A nanobody against a BMC domain-containing protein from Acetomicrobium

The target, a BMC domain-containing protein or one domain of it, had the sequence: MALQWELIIAPSVSCKRIIKNRIRRGISSKEDQELLDSVKWGAVLILQGMVAQTIAAVDIATDIASVEAFEVMGNCPQHMPAVAIVGAVAEVERALEALKGGGKLQ

The starting binder, a nanobody of 118 residues, had the sequence: ELQLVESGGGLVQAGGSLTVSCAASGFTLSDNTMHWSRQAPGKERELVATIGAFGYIGYADTVKGRFTISRDNAKNTLYLQMNSLKPEDTAMYYCAREEADPDGNLYWGQGTQVTVSG

Here is the predicted structure of the unmutated complex.
């Protein structure tokens, strides 16, 4: 059961706004809000799938590359979480390639 | 050492086409994430196009469908082909290498001027 994924290089203002708004709906700490406001949005890798696989992919991505991961909120409770992996383009690409190499992606 | 030299800028009529080039030395262009950005007078520099080390490509909305980023690895050269040019595309065009650091800092070239008349 591989994760669905989309890579967005140089996301548009509207794209970033939609993603950030969904992320903010799940953030309760001041530290995480400040992180979201300061992170570089060179690229965004969206992952979605089963909870365990999504969490494992976040761990791999944040271990391999200097990226931040945020849960993307807004769906009904079907337990198909979406995550945004955000950072500089080169770092997000490195994360994506590691996930592909580990057989995590569709 | 490390150097980025843009060329190919000039004056072009609206609706016309132009290709700008960025010759890289001191590093292998295809191993790096590369960008084209532009800056019009009195405005902030804006991203135009990106080609990643793994070949993923992105464009700013304002240039999608009109501009094409590419590279020639044998010549260690980055290109931006610009079609259907508009007066608002008038700017200094810069290539940049994304440094391998968490903040995605950029090493900039000197730029080449593109002026679209009409």
């Amino acid at each position: 059961m591989a994760l669905q994924w989309e890579l967005i290089i140089a996301p548009s203002v509207s794209c970033k706004r939609i993603i950030k708004n969904r992320i903010r709906r799940g953030i309760s700490s001041k530290e995480d809000q400040e992180l979201l406001d300061s992170v570089k949005w060179g690229a965004v890798l969206i992952l979605q799938g089963m909870v365990a696989q999504t969490i494992a992919a976040v761990d791999i991505a944040t271990d391999i590359a200097s990226v931040e991961a945020f849960e993307v909120m807004g769906n009904c409770p079907q337990h198909m979480p979406a995550v945004a992996i955000v950072g500089a383009v080169a770092e997000v690409e490195r994360a994506l390639e590691a996930l592909k190499g580990g057989g995590k992606l569709q | 050492e490390l150097q980025l030299v843009e060329s190919g800028g000039g004056l072009v009529q609206a609706g016309g086409s132009l290709t700008v080039s960025c010759a890289a030395s001191g590093f292998t262009l295809s191993d790096n994430t590369m960008h084209w950005s532009r800056q019009a007078p009195g405005k902030e520099r804006e991203l135009v196009a990106t080609i990643g080390a793994f070949g993923y490509i992105g464009y700013a909305d304002t240039v999608k469908g009109r501009f094409t980023i590419s590279r020639d690895n044998a010549k260690n050269t980055l290109y931006l082909q610009m079609n259907s040019l508009k007066p608002e595309d008038t700017a200094m065009y810069y290539c940049a290498r994304e440094e391998a650091d968490p903040d995605g800092n950029l090493y900039w070239g000197q730029g080449t001027q593109v002026t679209v008349s009409g």

The site combined a helical stretch of the target, including Val89, Ala90 and Glu93, with strand residues Leu7 and Ile9 and nearby loops. Numbering here is sequential along each chain and follows no antibody scheme.

In the binder's CDR1, Thr33 rested on target Val89. In CDR2, Thr50 lay against target Ile9 and Val89, the backbones of Ala53 and Phe54 hydrogen-bonded to target Glu93, and Tyr56 covered target Leu7, Glu93 and Leu96. In CDR3, Glu98 hydrogen-bonded to the target backbone at Val89 and Ala90, and Pro102 met target Ser66.

Each variant was made from the best design so far, the baseline, and compared with it. The structures and binding effects, however plausible, were all computed and never measured.

The first variant changed binder Phe54 to Leu and Gly55 to Tyr. Phe54 had leaned on target Glu93 and Glu97, while Gly55 only grazed Glu93. Against the baseline, predicted binding was far weaker. No reliable bound arrangement emerged. A tyrosine may have been hard to fit in place of glycine, but neither substitution could be blamed separately.

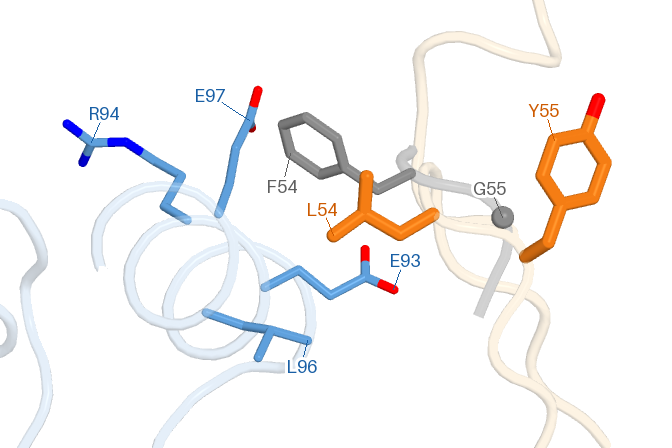
Binder Phe54 to Leu and Gly55 to Tyr, with old side chains gray, new ones orange, and target Glu93, Arg94, Leu96 and Glu97 blue. Here and below, any dashes link polar atoms that lie close in one sampled model; a bond that most other predictions lack is treated as absent in the text.

Ala100 to Leu altered a CDR3 residue that had no consistent contact with the target. This variant was predicted to bind better, and it became the baseline. The leucine reached target Ala90, Glu91 and Arg94, and the backbone of binder Asp101 gained a hydrogen bond to Glu91, although binder Leu47 parted from target Ala10. The larger side chain probably helped by covering helix surface that alanine could not reach.

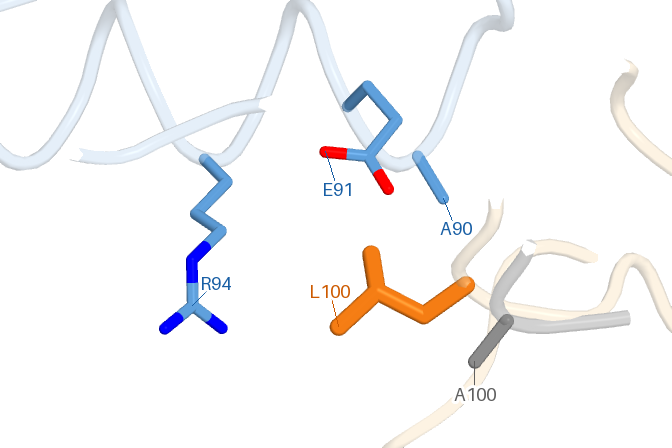
Binder Ala100 to Leu, with target Ala90, Glu91 and Arg94.

Gly52 to Leu added a side chain where CDR2 had just brushed target Glu93. It pushed predicted binding downward. The leucine met target Ile9, Val89 and Glu93, and binder His35 reached Val89, but binder Thr50 lost Val89 and binder Tyr56 lost Ile9 and Glu93. The added bulk seemed to displace better packing than it supplied.

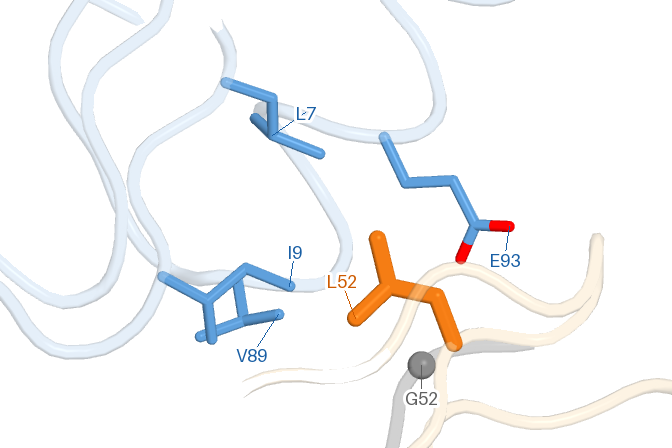
Binder Gly52 to Leu, with target Leu7, Ile9, Val89 and Glu93.

Binder Asp101, whose backbone bonded to target Glu91, was changed to Lys. With this substitution, affinity was expected to decrease. The hydrogen bond disappeared, as did the packing of binder Leu100 against Glu91. Lysine beside glutamate might have formed a salt bridge, but the two scarcely met, suggesting that loop geometry mattered more than charge.

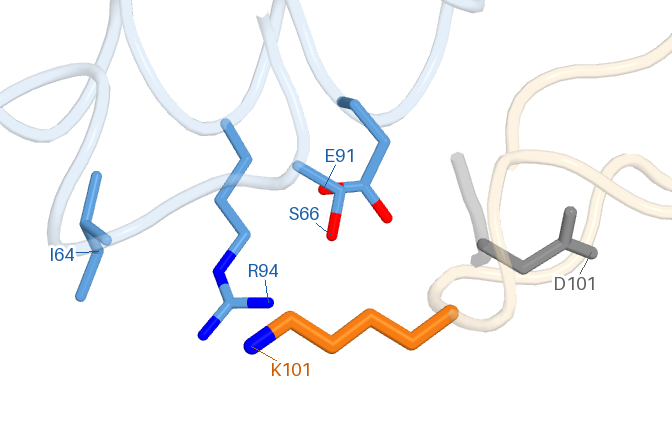
Binder Asp101 to Lys, with target Ile64, Ser66, Glu91 and Arg94.

Phe54 to Gly removed the binder ring that lay on target Glu93 and Glu97. The variant was predicted to bind about as well, and was not kept. Glycine preserved the backbone bond to Glu93, though binder Tyr56 slipped off that residue. The ring apparently contributed little against these acidic side chains.

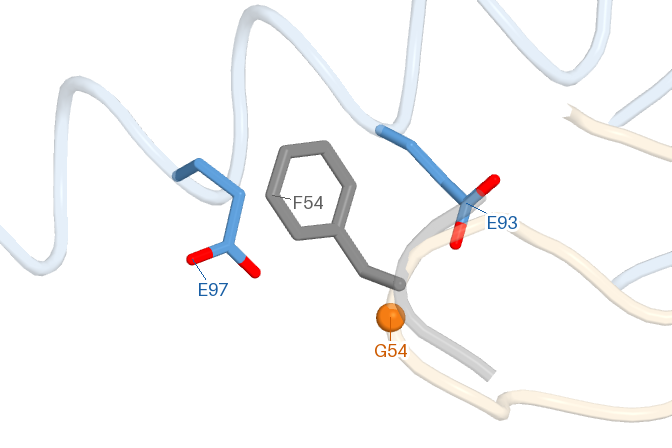
Binder Phe54 to Gly, with target Glu93 and Glu97.

Another variant paired binder Gly52 to Leu with Asp103 to Thr. The glycine had lightly touched target Glu93, and the CDR3 aspartate had skirted target Lys40 and Ala88. The computed verdict on binding was unfavorable. Leu52 again settled on target Ile9, Val89 and Glu93 at the expense of binder Thr50 and Tyr56, while Thr103 hardly reached Lys40. The same crowding was a likely cause, though the threonine could have contributed.

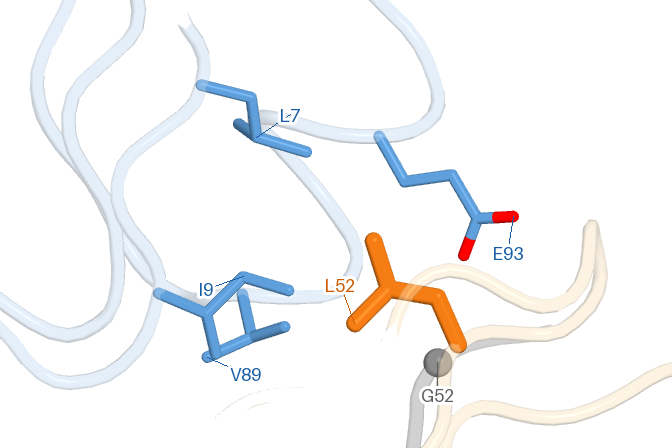
Binder Gly52 to Leu, with target Leu7, Ile9, Val89 and Glu93.

Binder Asp103 to Thr was then tried alone, at the fringe of target Lys40 and Ala88. Relative to the baseline, modelled binding was weaker. The threonine gained a backbone hydrogen bond to Lys40, so the contacts did not explain the result. A longer-range attraction between aspartate and lysine may have been lost.

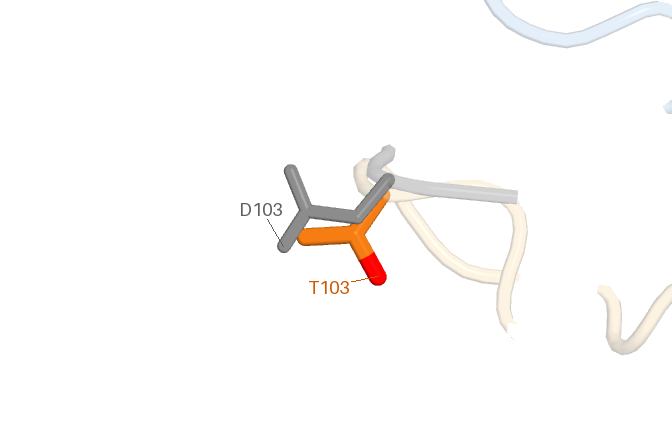
Binder Asp103 to Thr, with no target residue near enough to be drawn.

Thr33 to Leu replaced a binder residue that, in this baseline, sat against target Val89 and Ala90 and hydrogen-bonded to Glu93. The variant was predicted to bind far worse. It could not be placed on the target with any certainty. Leucine was plausibly too long for the space, and it also lacked the bonding hydroxyl.

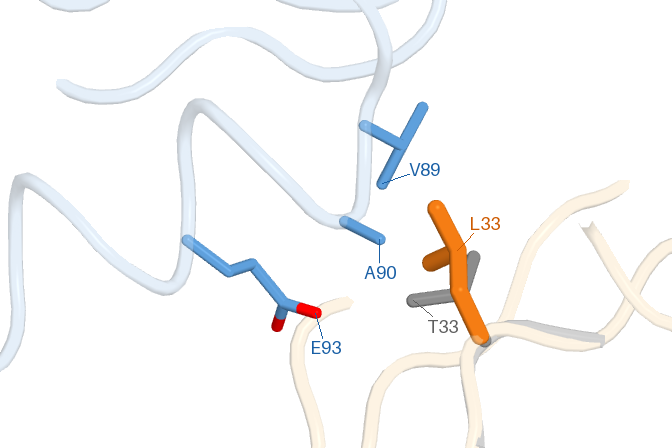
Binder Thr33 to Leu, laid onto the baseline pose, with target Val89, Ala90 and Glu93.

Ile57 to Thr changed a CDR2 residue in glancing contact with target Ile9. It left predicted binding about where it was, and the baseline stood. Threonine was equally peripheral, while binder Phe54 lost its bond to target Glu93 and binder Tyr56 its packing there. Position 57 appeared to carry little of the interface.

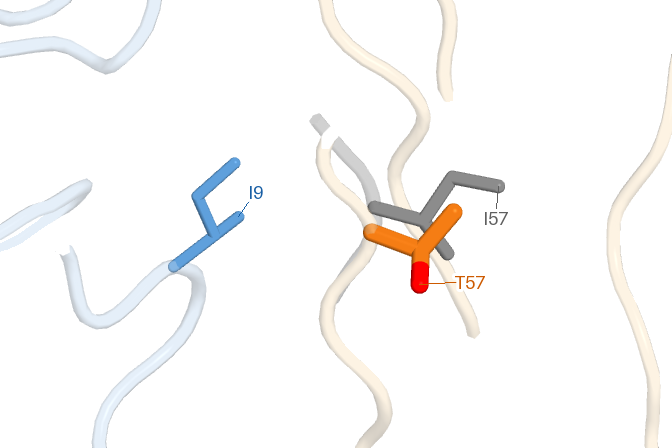
Binder Ile57 to Thr, with target Ile9.

Binder Phe54 to Thr came together with Gly58 to Ser. Phe54 had engaged target Glu93 and Glu97, and Gly58 had lain at the edge of target Ile9 and Ala10. With both substitutions, affinity was expected to fall sharply. There was no dependable model of the complex. Since the ring had seemed dispensable, crowding by serine or backbone strain from the branched threonine was possible, but the two could not be separated.

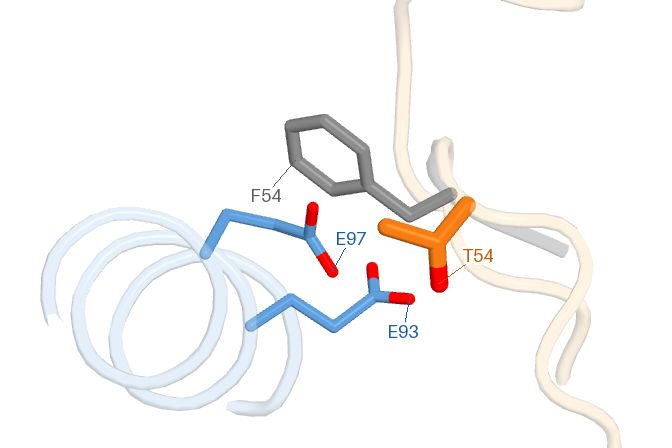
Binder Phe54 to Thr, laid onto the baseline pose, with target Glu93 and Glu97.

Tyr56 to Trp enlarged a binder ring that touched target Leu7, Ile9, Glu93 and Leu96 and hydrogen-bonded to Lys100. The variant bound worse in the prediction. Tryptophan kept that packing, reached target Trp5 and made a backbone bond to Glu93, but lost the bond to Lys100. Wider coverage apparently did not make up for the tyrosine's hydroxyl or its fit.

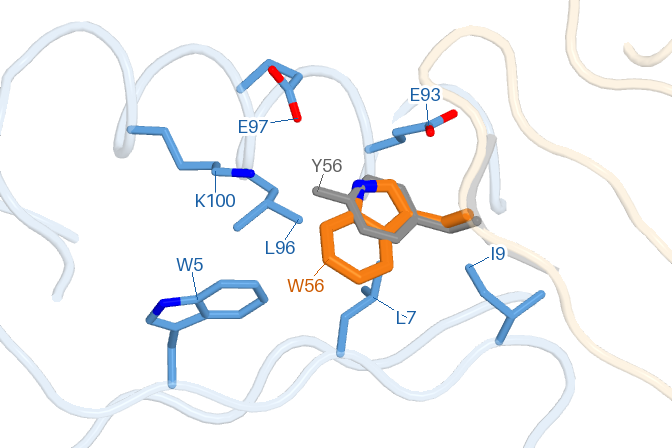
Binder Tyr56 to Trp, with target Trp5, Leu7, Ile9, Glu93, Leu96 and Lys100.

Thr33 to Met revisited the binder residue that met target Val89, Ala90 and Glu93. Here the predicted verdict on binding was strongly unfavorable. As with leucine, no trustworthy pose was found, suggesting that even a flexible side chain could not fit if it was long.

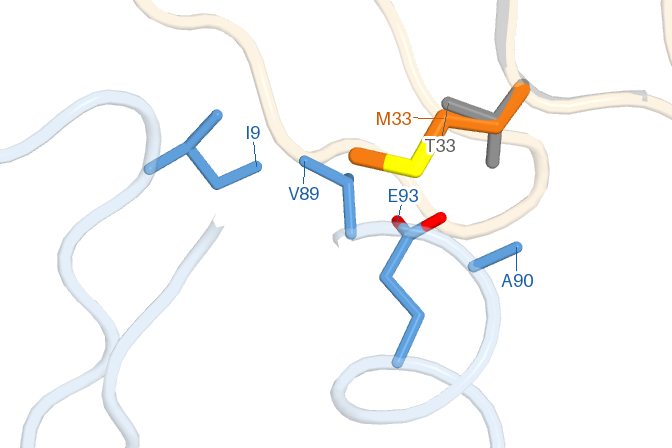
Binder Thr33 to Met, laid onto the baseline pose, with target Ile9, Val89, Ala90 and Glu93.

Asp101 to Gly removed the side chain of the binder residue whose backbone bonded to target Glu91. Against the baseline, predicted binding was stronger, and the substitution was carried forward alongside Leu100. The bond survived, although binder Leu100 lost contact with Glu91. Glycine may have eased the loop's conformation and relieved repulsion from the glutamate while preserving the bond that lysine had lost.

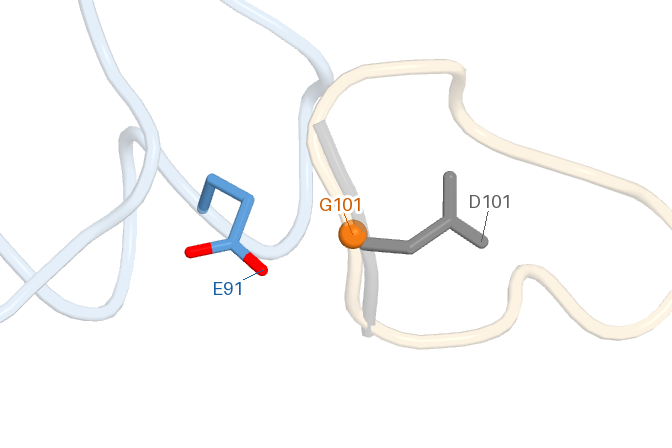
Binder Asp101 to Gly, with target Glu91.

Binder Phe54 to Gly was repeated on this baseline, where the ring still lay on target Glu93 and Glu97. The variant was predicted to bind about equally and was not adopted. The backbone bond to Glu93 persisted, while binder Tyr56 gained target Trp5 and gave up its packing on Glu93 and its bond to Glu97. Again the ring seemed to matter little.

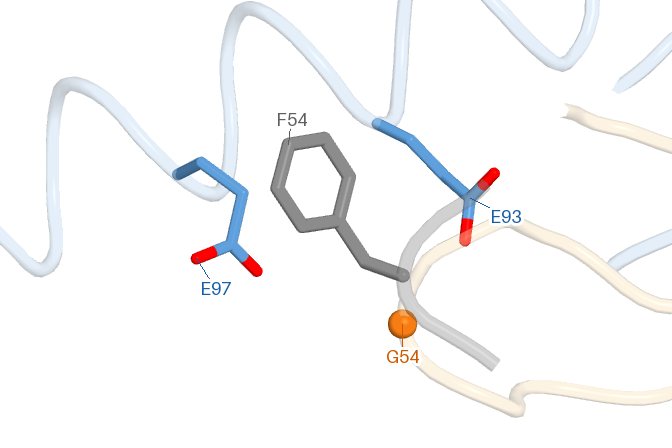
Binder Phe54 to Gly, with target Glu93 and Glu97.

Binder Thr33 to Val was next combined with Phe54 to Gly. Thr33 had touched target Val89 and Ala90 and bonded to Glu93, and Phe54 had contacted Glu93 and Glu97. The pair pushed predicted binding upward, and both entered the baseline. Val33 kept the packing without the hydrogen bond, and Gly54 kept its backbone bond. Binder Tyr56 shifted as in the previous variant, binder Asp61 reached target Ser12, and binder Leu100 left target Arg94.

Because Gly54 alone had been neutral, the gain probably came from valine, at least in this setting. Unlike leucine or methionine, valine matches threonine in size and branching, and it offered a wholly nonpolar surface to a nonpolar patch.

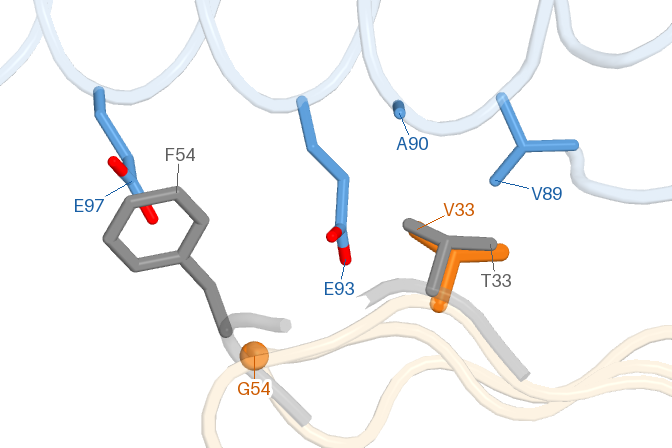
Binder Thr33 to Val and Phe54 to Gly, with target Val89, Ala90, Glu93 and Glu97.

Gly104 to Arg changed a CDR3 residue in faint contact with target Lys40 and Ala88. With this substitution, affinity was expected to decrease greatly. The arginine lay against Ala88, a contact that did not account for the loss. Repulsion from Lys40, or a loop shape that required glycine, may have been responsible.

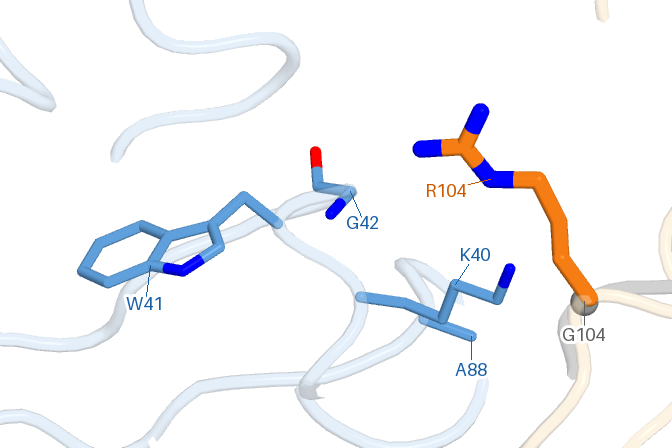
Binder Gly104 to Arg, with target Lys40, Trp41, Gly42 and Ala88.

The best design overall carried Thr33 to Val, Phe54 to Gly, Ala100 to Leu and Asp101 to Gly. It was predicted to bind far better than the starting nanobody, and its interface was modelled with confidence.

Its sequence was: ELQLVESGGGLVQAGGSLTVSCAASGFTLSDNVMHWSRQAPGKERELVATIGAGGYIGYADTVKGRFTISRDNAKNTLYLQMNSLKPEDTAMYYCAREELGPDGNLYWGQGTQVTVSG

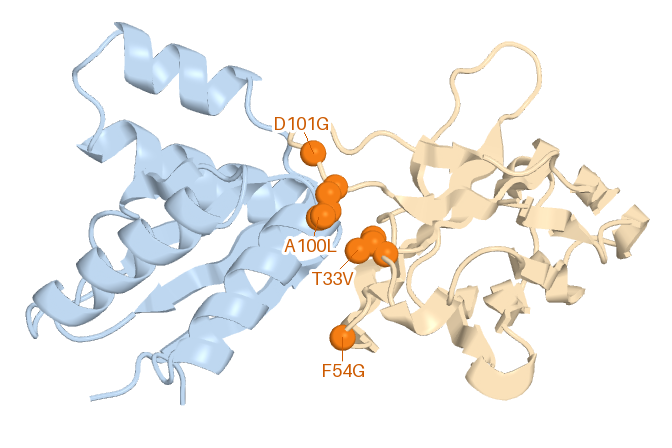
The whole final complex, with the target pale blue, the binder pale orange, and side chains that differ from the start as orange spheres.

The predictions favored a close, largely nonpolar fit around target Val89 and Ala90, with a small branched valine at binder position 33 and a leucine at 100. Binder Thr50, on target Ile9 and Val89, and binder Glu98, bonded to the helix backbone, also served this patch but were never varied. At binder position 56, tyrosine was preferred to tryptophan, spanning target Trp5, Leu7, Ile9 and Leu96 while bonding to Lys100. The target's Glu93 and Glu91 were held by the binder's backbone, at positions 53 and 54 and at 101 respectively, with glycine sufficient at 54 and preferred at 101.

The predictions disfavored long side chains at binder position 33, bulky replacements for Gly52 or Gly104, lysine at 101 and threonine in place of Asp103. The paired substitutions also gave reason for caution at binder Gly55 and Gly58. Added bulk helped where it reached uncovered surface, but a new contact was by itself a poor guide to predicted affinity.